# Designing a nanobody against a DUF4363 domain-containing protein

The target is a DUF4363 domain-containing protein from Eubacteriales.

Target sequence: MKRLWIAALLLAALFGATLCNNLYLRGFTGALNALLEQAEARAETGDWEEARVLTEQALTQWQSRDSYLHILLRHSDTDQIYTGFQEVLEFLTCQEAGEYSAANARLMTQISLLYEAEQFTLKNVL

Starting nanobody, numbered sequentially along the chain: QVQLVESGGGSVQAGGSLRLSCVASGDTSYIYRFGWFRQAPGKEREGVAALLVKSGETYYADSVKGRFTVSLDNAKNTVYLQMNSLKPEDTALYYCAAYWSKFYGGYYIYNKKYWGQGTQVTVSA

Backbone model:
Amino acid sequence: MKRLWIAALLLAALFGATLCNNLYLRGFTGALNALLEQAEARAETGDWEEARVLTEQALTQWQSRDSYLHILLRHSDTDQIYTGFQEVLEFLTCQEAGEYSAANARLMTQISLLYEAEQFTLKNVL
Amino acid sequence: QVQLVESGGGSVQAGGSLRLSCVASGDTSYIYRFGWFRQAPGKEREGVAALLVKSGETYYADSVKGRFTVSLDNAKNTVYLQMNSLKPEDTALYYCAAYWSKFYGGYYIYNKKYWGQGTQVTVSA
């Protein structure tokens, strides 16, 4: 009897922790991509400076979570995202609309895969 | 596949109004952003308005801010561009664009940008 109760509590705790982590990653990746999407819309309507500001805000949010993300994520994934931010900022500085749009789409994809890849891994464990 | 069909273009006197429509068909559920662009003869195509589907936020070029309004009717999959206080310099071929993104399993995301054929707007002095 007590072993069944302990097992049930442990399963509930694992489920709760998994759900909290999923909600956090969804919110974080969503916030970053919202800024990057707004940035591209601004650049497309001629406001290149605001596009740069929004992209820098997203980079700052990414960097503020660096320690936590290195615990959860692979170094290769985090390095690719950092590199993606630098590429996007370079094309914004040069105002290269086509190159910026392609780089921004790649960055947003890389960010989305952090959540989607984590969700896929959880399905395999559960 | 997404198809975009613009309509509502035409000729109007300066100070007049037109409303452009863009009907999206096909696999439209993964469209996350719409844009309106225009291209005047001998000029590069320029963005005039953008709408983010999830948030409903809208953005406008400085040249049209306060005169143009973009809106979305999700039930009809139709994006509108209401153009008020039209000027001769607004004369151009107007295009609708849709930005489409879908996650496929196995760590693959496919992104695509779709264009309409354009609708002509002519504003006479």
């Amino acid at each position: 009897m007590k072993r069944l109760w302990i097992a049930a509590l442990l399963l509930a705790a694992l489920f709760g922790a998994t759900l909290c982590n999923n909600l956090y990653l969804r919110g974080f990746t969503g916030a970053l991509n919202a800024l990057l999407e707004q940035a591209e819309a601004r650049a497309e309507t001629g406001d290149w400076e605001e596009a740069r500001v929004l992209t820098e805000q997203a980079l700052t949010q990414w960097q503020s979570r660096d320690s936590y993300l290195h615990i959860l994520l692979r170094h290769s994934d985090t390095d690719q995202i950092y590199t993606g931010f630098q590429e996007v900022l370079e094309f914004l500085t040069c105002q290269e609309a086509g190159e910026y749009s392609a780089a921004n789409a790649r960055l947003m994809t890389q960010i989305s895969l952090l959540y989607e890849a984590e969700q896929f891994t959880l399905k395999n464990v559960l | 596949q997404v198809q975009l069909v613009e309509s509502g273009g035409g000729s109007v006197q300066a100070g007049g109004s037109l409303r452009l429509s863009c009907v999206a068909s096909g696999d439209t559920s993964y469209i996350y952003r719409f844009g309106w662009f225009r291209q005047a003869p001998g000029k590069e195509r320029e963005g005039v308005a953008a709408l983010l589907v999830k948030s409903g936020e809208t953005y406008y070029a400085d040249s049209v801010k306060g005169r143009f309004t973009v809106s979305l009717d999700n039930a009809k999959n139709t994006v509108y561009l209401q153009m008020n206080s039209l000027k001769p310099e607004d004369t151009a071929l107007y295009y609708c664009a849709a930005y489409w993104s879908k996650f496929y399993g196995g760590y693959y995301i496919y992104n695509k940008k779709y264009w309409g054929q354009g609708t002509q707007v002519t504003v006479s002095a």

All structures and binding outcomes here are computed predictions, not measurements.

## Arginine in place of Tyr32

What happens with arginine in place of Tyr32 in the binder's CDR1 loop? Predicted affinity rises sharply, and this design becomes the incumbent, the basis for further mutations. Tyrosine only rests against target Glu37, whereas arginine keeps that contact and adds a salt bridge. Binder Arg33 also gains a bridge to Glu37, so charge pairing probably explains the benefit.

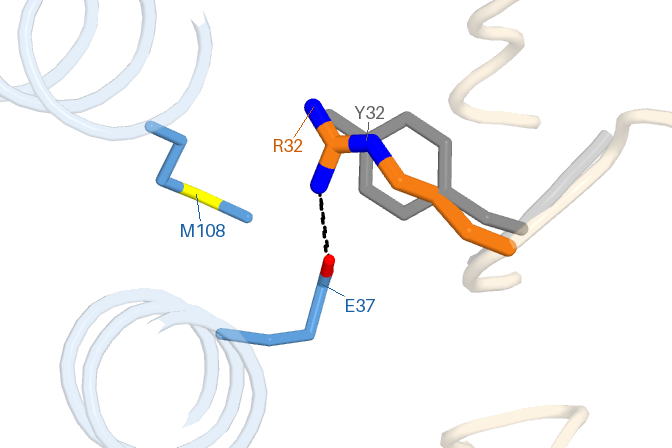
Arginine in place of Tyr32 is shown near Glu37 and Met108, with the old side chain gray, the new one orange and target residues blue. These views use one predicted model apiece and draw its polar contacts as dashes; the discussion ignores those that don't recur across predictions.

## Tyrosine in place of Ala50, histidine in place of Tyr59

How does CDR2 respond to tyrosine at 50 and histidine at 59? The calculation strongly disfavors the pair, which is discarded. In the incumbent, Ala50 meets target Ala41, and Tyr59 lies across target Gln38, Ala41 and Arg42. The mutant cannot be placed reliably, so crowding at 50 and poorer packing at 59 are only guesses.

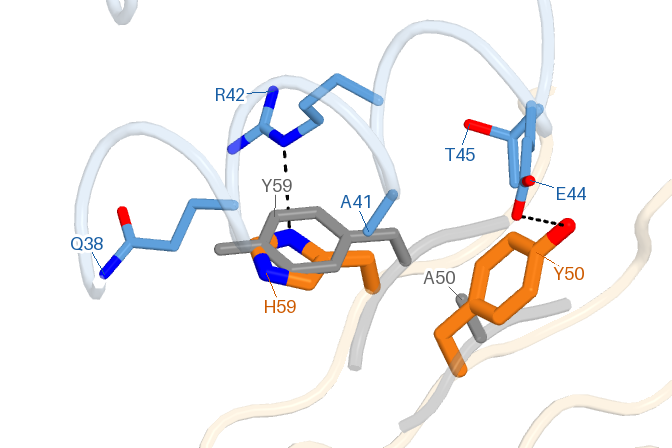
Tyrosine in place of Ala50 and histidine in place of Tyr59 appear with target Gln38, Ala41 and Arg42.

## Methionine in place of Tyr107

Does methionine in place of Tyr107 in CDR3 make a difference? Predicted binding is about the same, and the incumbent stays. The flexible, nonpolar chain touches target Ala117 just as the ring does. Contacts lost elsewhere, with target Thr45 and Ser112, appear to cost little.

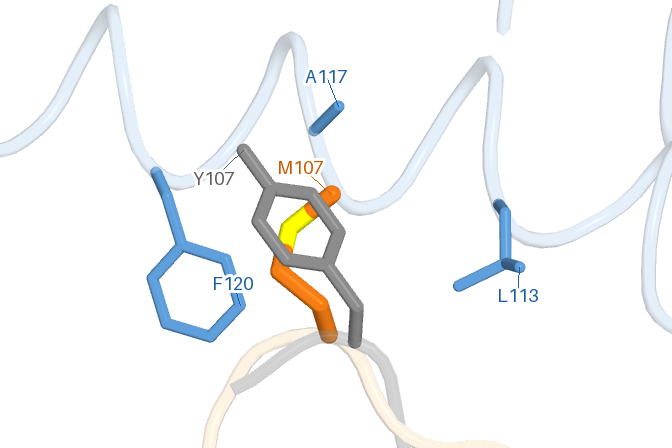
Methionine in place of Tyr107 appears with target Leu113, Ala117 and Phe120.

## Histidine in place of Tyr107

What about histidine at the same position? Predicted affinity hardly moves, so tyrosine remains. The smaller, more polar ring still reaches target Ala117 and adds nothing new.

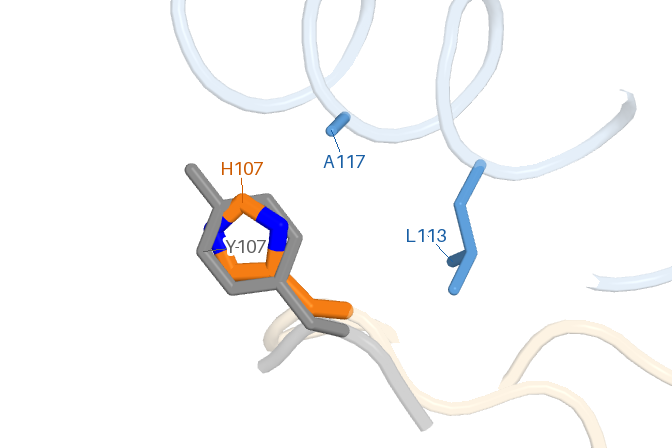
Histidine in place of Tyr107 is drawn beside target Leu113 and Ala117.

## Glutamine in place of Tyr107

And how does glutamine fare there? Predicted binding is essentially unchanged, and the incumbent stands. This polar side chain gives up target Ala117 and only grazes target Leu113, suggesting that the Ala117 contact contributes little.

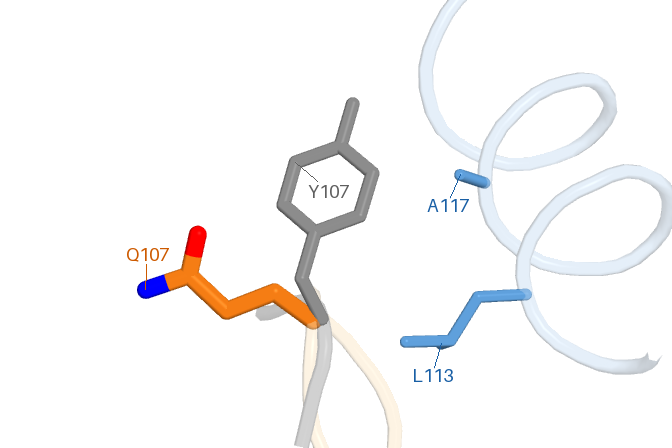
Glutamine in place of Tyr107 is drawn beside target Leu113 and Ala117.

## Glutamine in place of Tyr99

What does glutamine in place of Tyr99 do in CDR3? Predicted affinity is higher, and the mutation is carried forward. Tyrosine leans on target Glu44 and hydrogen-bonds to it, while glutamine only brushes target Glu40 and Ser101.

The benefit may be indirect, with a slimmer side chain letting its neighbors settle. Binder Arg32 gains a salt bridge to target Glu40, and binder Arg33 shifts its packing from target Glu37 to Ala41 and Glu44, although contacts with target Thr45 and Glu116 disappear.

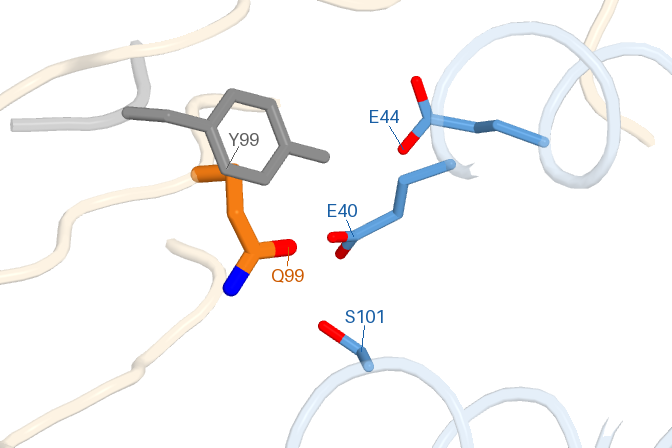
Glutamine in place of Tyr99 appears with target Glu40, Glu44 and Ser101.

## Glycine in place of Tyr108, glutamine in place of Tyr110

What follows from putting glycine at 108 and glutamine at 110 in CDR3? The calculation has no clear preference, and the design is set aside. Neither position holds a lasting contact with the target before or after, which may be why both rings are dispensable.

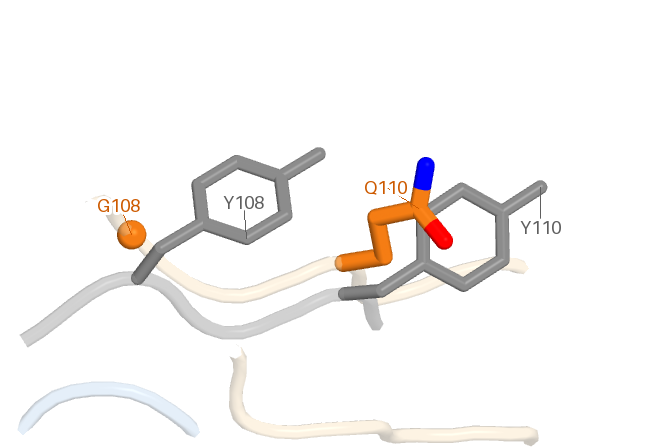
Glycine in place of Tyr108 and glutamine in place of Tyr110 are shown with no target residue near enough to draw.

## Isoleucine in place of Leu52, glutamine in place of Tyr110

How does isoleucine at 52 in CDR2 fare alongside glutamine at 110? Predicted binding is improved, and both mutations enter the incumbent. Like leucine, isoleucine sits against target Glu37, Gln38 and Ala41, while binder position 110 still has no stable partner. Binder Glu57 gains packing against target Gln38, and binder Arg33 loses its packing against target Glu44.

Isoleucine's different branching may fit the helix better, but the contacts offer no clear explanation, and neither mutation is tested alone.

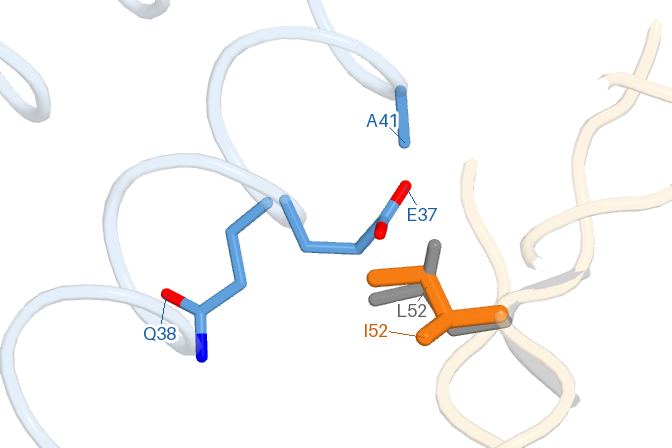
Isoleucine in place of Leu52 appears with target Glu37, Gln38 and Ala41.

## Serine in place of Arg32

What is the effect of serine in place of Arg32 in CDR1? Predicted affinity falls, so arginine is retained. Serine hydrogen-bonds to target Glu37, but a short, neutral side chain cannot reproduce the salt bridges to target Glu37 and Glu40. Their loss is the likely cause, though contacts also shift around target Gln38 and Thr109.

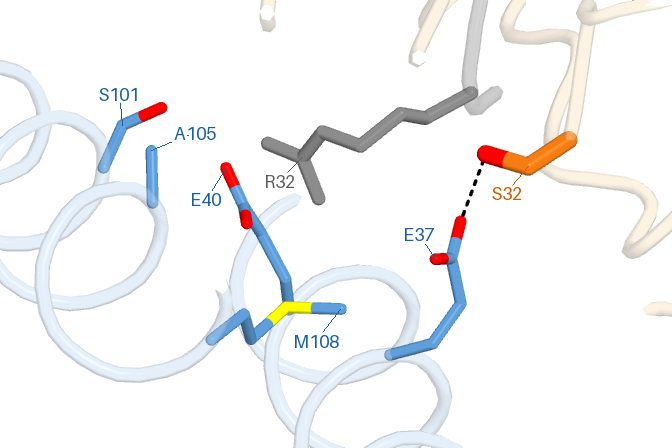
Serine in place of Arg32 is shown with target residues including Glu37 and Glu40.

## Glutamine in place of Arg33, methionine in place of Phe103

What if CDR1 takes glutamine at 33 and CDR3 takes methionine at 103? Predicted binding is greatly reduced, and the incumbent holds. Arg33 forms salt bridges with target Glu37, Glu40 and Glu44, whereas glutamine only touches Glu37 and hydrogen-bonds to its backbone. Methionine keeps phenylalanine's contact with target Leu113 but trades Thr109 for Glu116.

Binder Gln99 gains hydrogen bonds to target Glu40 and Glu44, while binder Asn111 loses those to target Ser101. The missing charge is a plausible cause, but this design cannot separate the mutations.

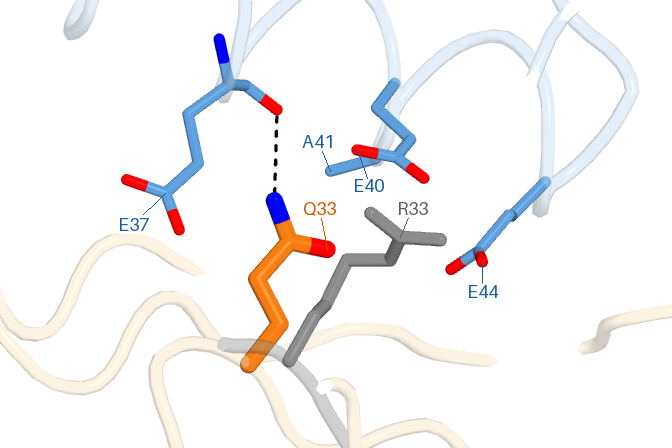
Glutamine in place of Arg33 appears with target Glu37, Glu40, Ala41 and Glu44.

## Serine in place of Phe103

How does serine in place of Phe103 do on its own? Predicted affinity stays about level, and phenylalanine remains. The ring lies against target Thr109 and Leu113, while serine scarcely reaches Thr109. That packing seems expendable, which strengthens the suspicion that losing Arg33 harms the previous design.

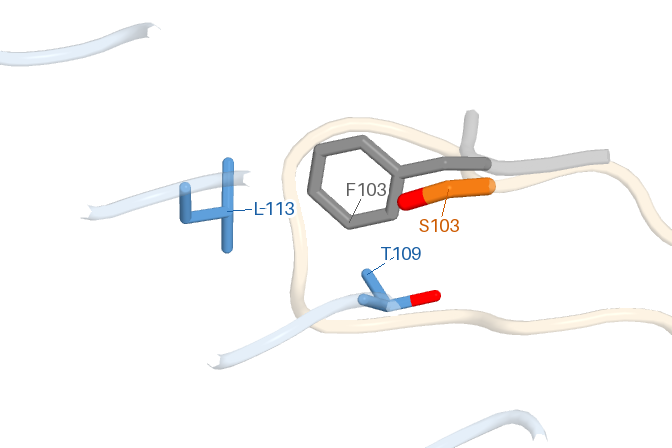
Serine in place of Phe103 is drawn beside target Thr109 and Leu113.

## Lysine in place of Glu57

Does reversing a CDR2 charge, with lysine in place of Glu57, matter? Predicted binding is practically unchanged, so the mutation is not kept. Lysine maintains contact with target Gln38 but lacks glutamate's hydrogen bond. The partner is neutral, which may explain why either charge is tolerated.

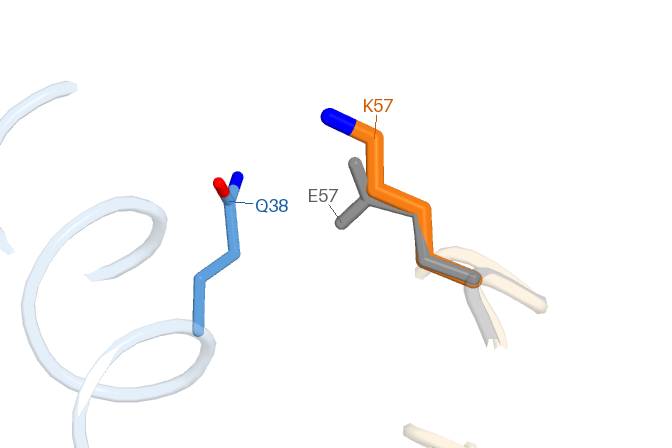
Lysine in place of Glu57 is shown next to target Gln38.

## Tryptophan in place of Gly35

What comes of tryptophan in place of Gly35 in CDR1? Predicted affinity is much lower, and glycine stays. Glycine makes only glancing contact with target Glu44. Tryptophan presses against that residue, but binder Phe37 in the framework loses its own contact there. The bulky ring probably intrudes on an already close fit, so a new contact need not be a gain.

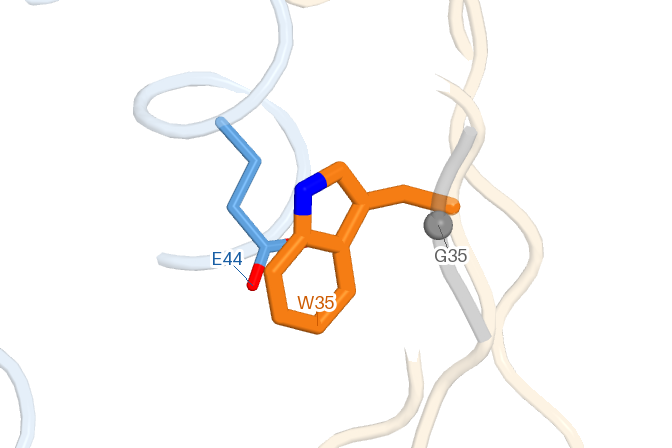
Tryptophan in place of Gly35 is shown next to target Glu44.

## Aspartate in place of Glu57, tyrosine in place of Phe103

How do aspartate at 57 and tyrosine at 103 perform together? The calculation rates them about even with the incumbent, which remains. The shorter aspartate loses the hydrogen bond to target Gln38 and most of that contact. Tyrosine covers target Thr109 and Leu113 as phenylalanine does, and binder Ile109 picks up target Arg106. Both mutated positions again look tolerant.

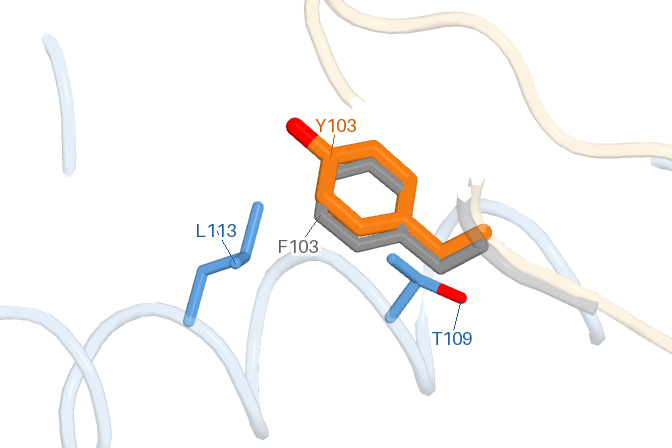
Tyrosine in place of Phe103 appears with target Thr109 and Leu113.

## Arginine in place of Phe103, methionine in place of Asn111

What results from arginine at 103 and methionine at 111 in CDR3? Predicted binding is reduced, and neither is adopted. Arginine keeps target Thr109, leaves Leu113 and forms a salt bridge with Glu116. Methionine touches target Ser101, Ala102 and Ala105 but cannot supply asparagine's hydrogen bonds to the Ser101 side chain and backbone. Given the tolerance seen at 103, those bonds are the likelier loss, though neither mutation is isolated.

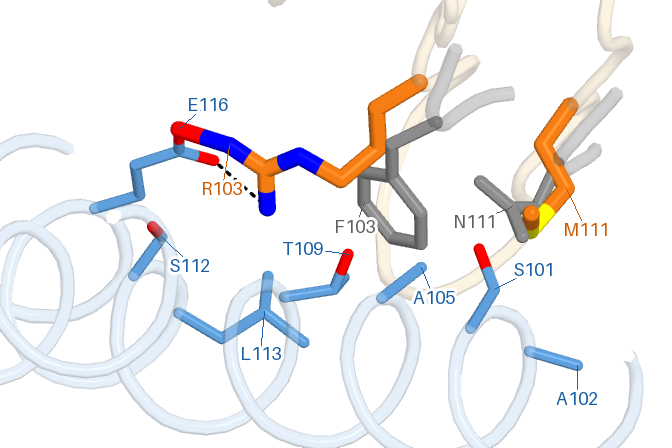
Arginine in place of Phe103 and methionine in place of Asn111 appear with target residues including Ser101, Ala105, Thr109 and Glu116.

## Methionine in place of Arg32, leucine in place of Glu57

What if two charged residues turn nonpolar, with methionine at 32 and leucine at 57? Predicted affinity falls, leaving the incumbent in place. Methionine still meets target Glu37, but the salt bridges to Glu37 and Glu40 vanish. Leucine meets target Gln38 without a hydrogen bond, and some CDR3 contacts also go. Earlier single mutations point toward the lost arginine, although leucine may contribute.

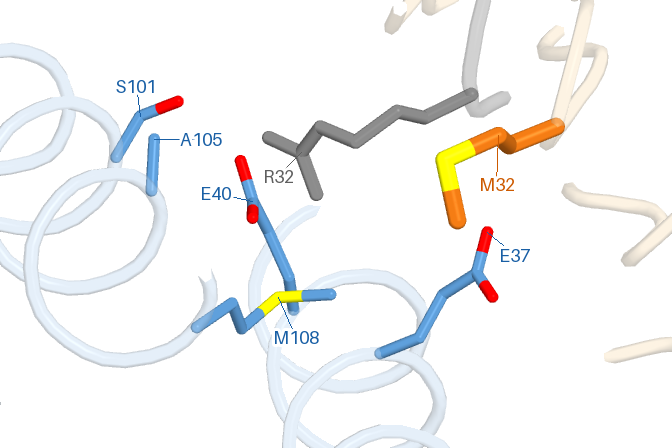
Methionine in place of Arg32 is shown with target residues including Glu37 and Glu40.

## Glycine in place of Phe103

What does removing the side chain do, with glycine in place of Phe103? Predicted binding is much the same, and the incumbent is kept. Glycine has no persistent target contact, further evidence that the ring's packing against target Thr109 and Leu113 adds little.

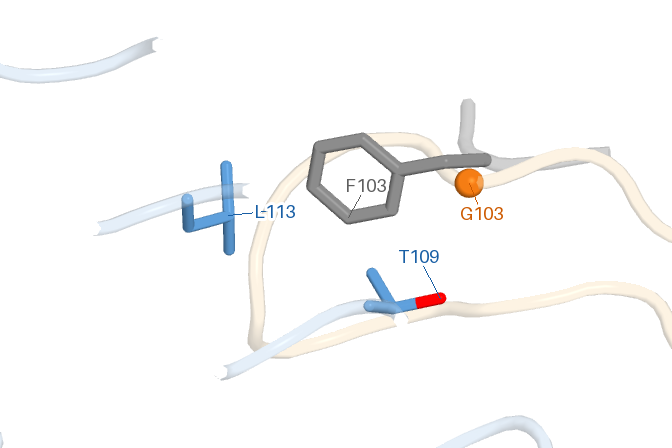
Glycine in place of Phe103 is drawn beside target Thr109 and Leu113.

## Tyrosine in place of Lys113

How does CDR3 take tyrosine in place of Lys113? Predicted affinity falls steeply, so lysine stays. Its salt bridge with target Glu44 gives way to a hydrogen bond from the neutral tyrosine. Binder Arg32 also loses its bridge to target Glu40, and CDR3 loses contacts with target Ala105 and the Ser101 backbone. The charge pair may help position the wider interface.

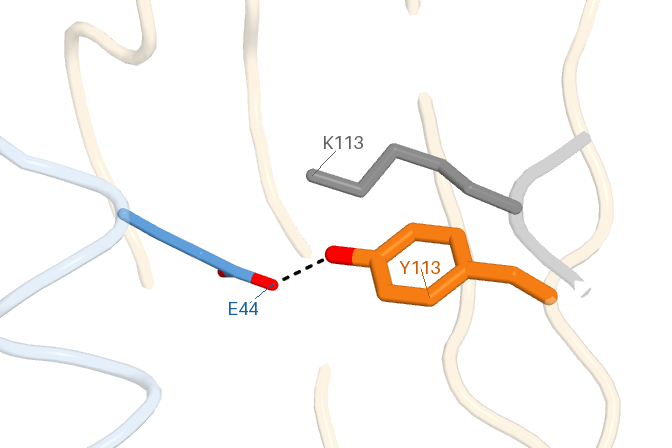
Tyrosine in place of Lys113 is shown next to target Glu44.

## What this target wants from a binder

The best design has arginine in place of Tyr32, isoleucine in place of Leu52, and glutamine in place of both Tyr99 and Tyr110. Its predicted affinity is far higher than the starting nanobody's, and its interface is modelled with confidence.

Final sequence: QVQLVESGGGSVQAGGSLRLSCVASGDTSYIRRFGWFRQAPGKEREGVAALIVKSGETYYADSVKGRFTVSLDNAKNTVYLQMNSLKPEDTALYYCAAQWSKFYGGYYIQNKKYWGQGTQVTVSA

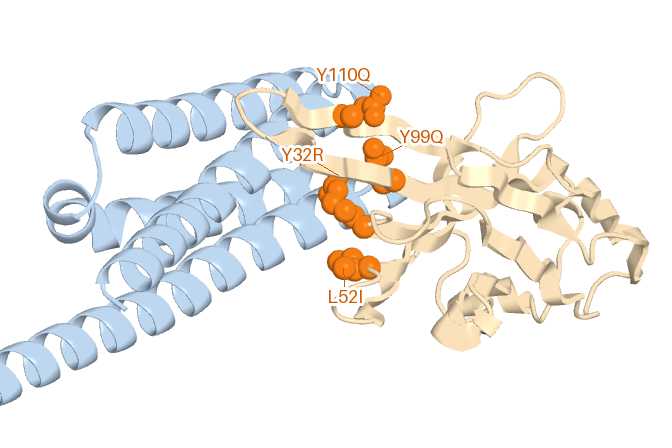
The whole final complex shows the target in pale blue, the binder in pale orange and the side chains that differ from the start as orange spheres.

Above all, the predictions favor positive charge facing the target's helical strip of Glu37, Glu40 and Glu44. Binder Arg32, Arg33 and Lys113 supply it, and every design that neutralizes one of them is disfavored.

Around those charges, they favor keeping the binder's small Ala50, branched Ile52 and aromatic Tyr59 against target Ala41 and its neighbors. They also favor the binder's polar Gln99 and Asn111, which hydrogen-bond to target Ser101 in the final model. The evidence for binder positions 33, 50, 52, 59 and 111 comes from paired mutations and is less certain.

The predictions argue against bulk at binder Gly35 and against combining tyrosine at 50 with histidine at 59. Binder positions 57, 103 and 107 accept varied single mutations with little predicted effect, even though all of them touch the target.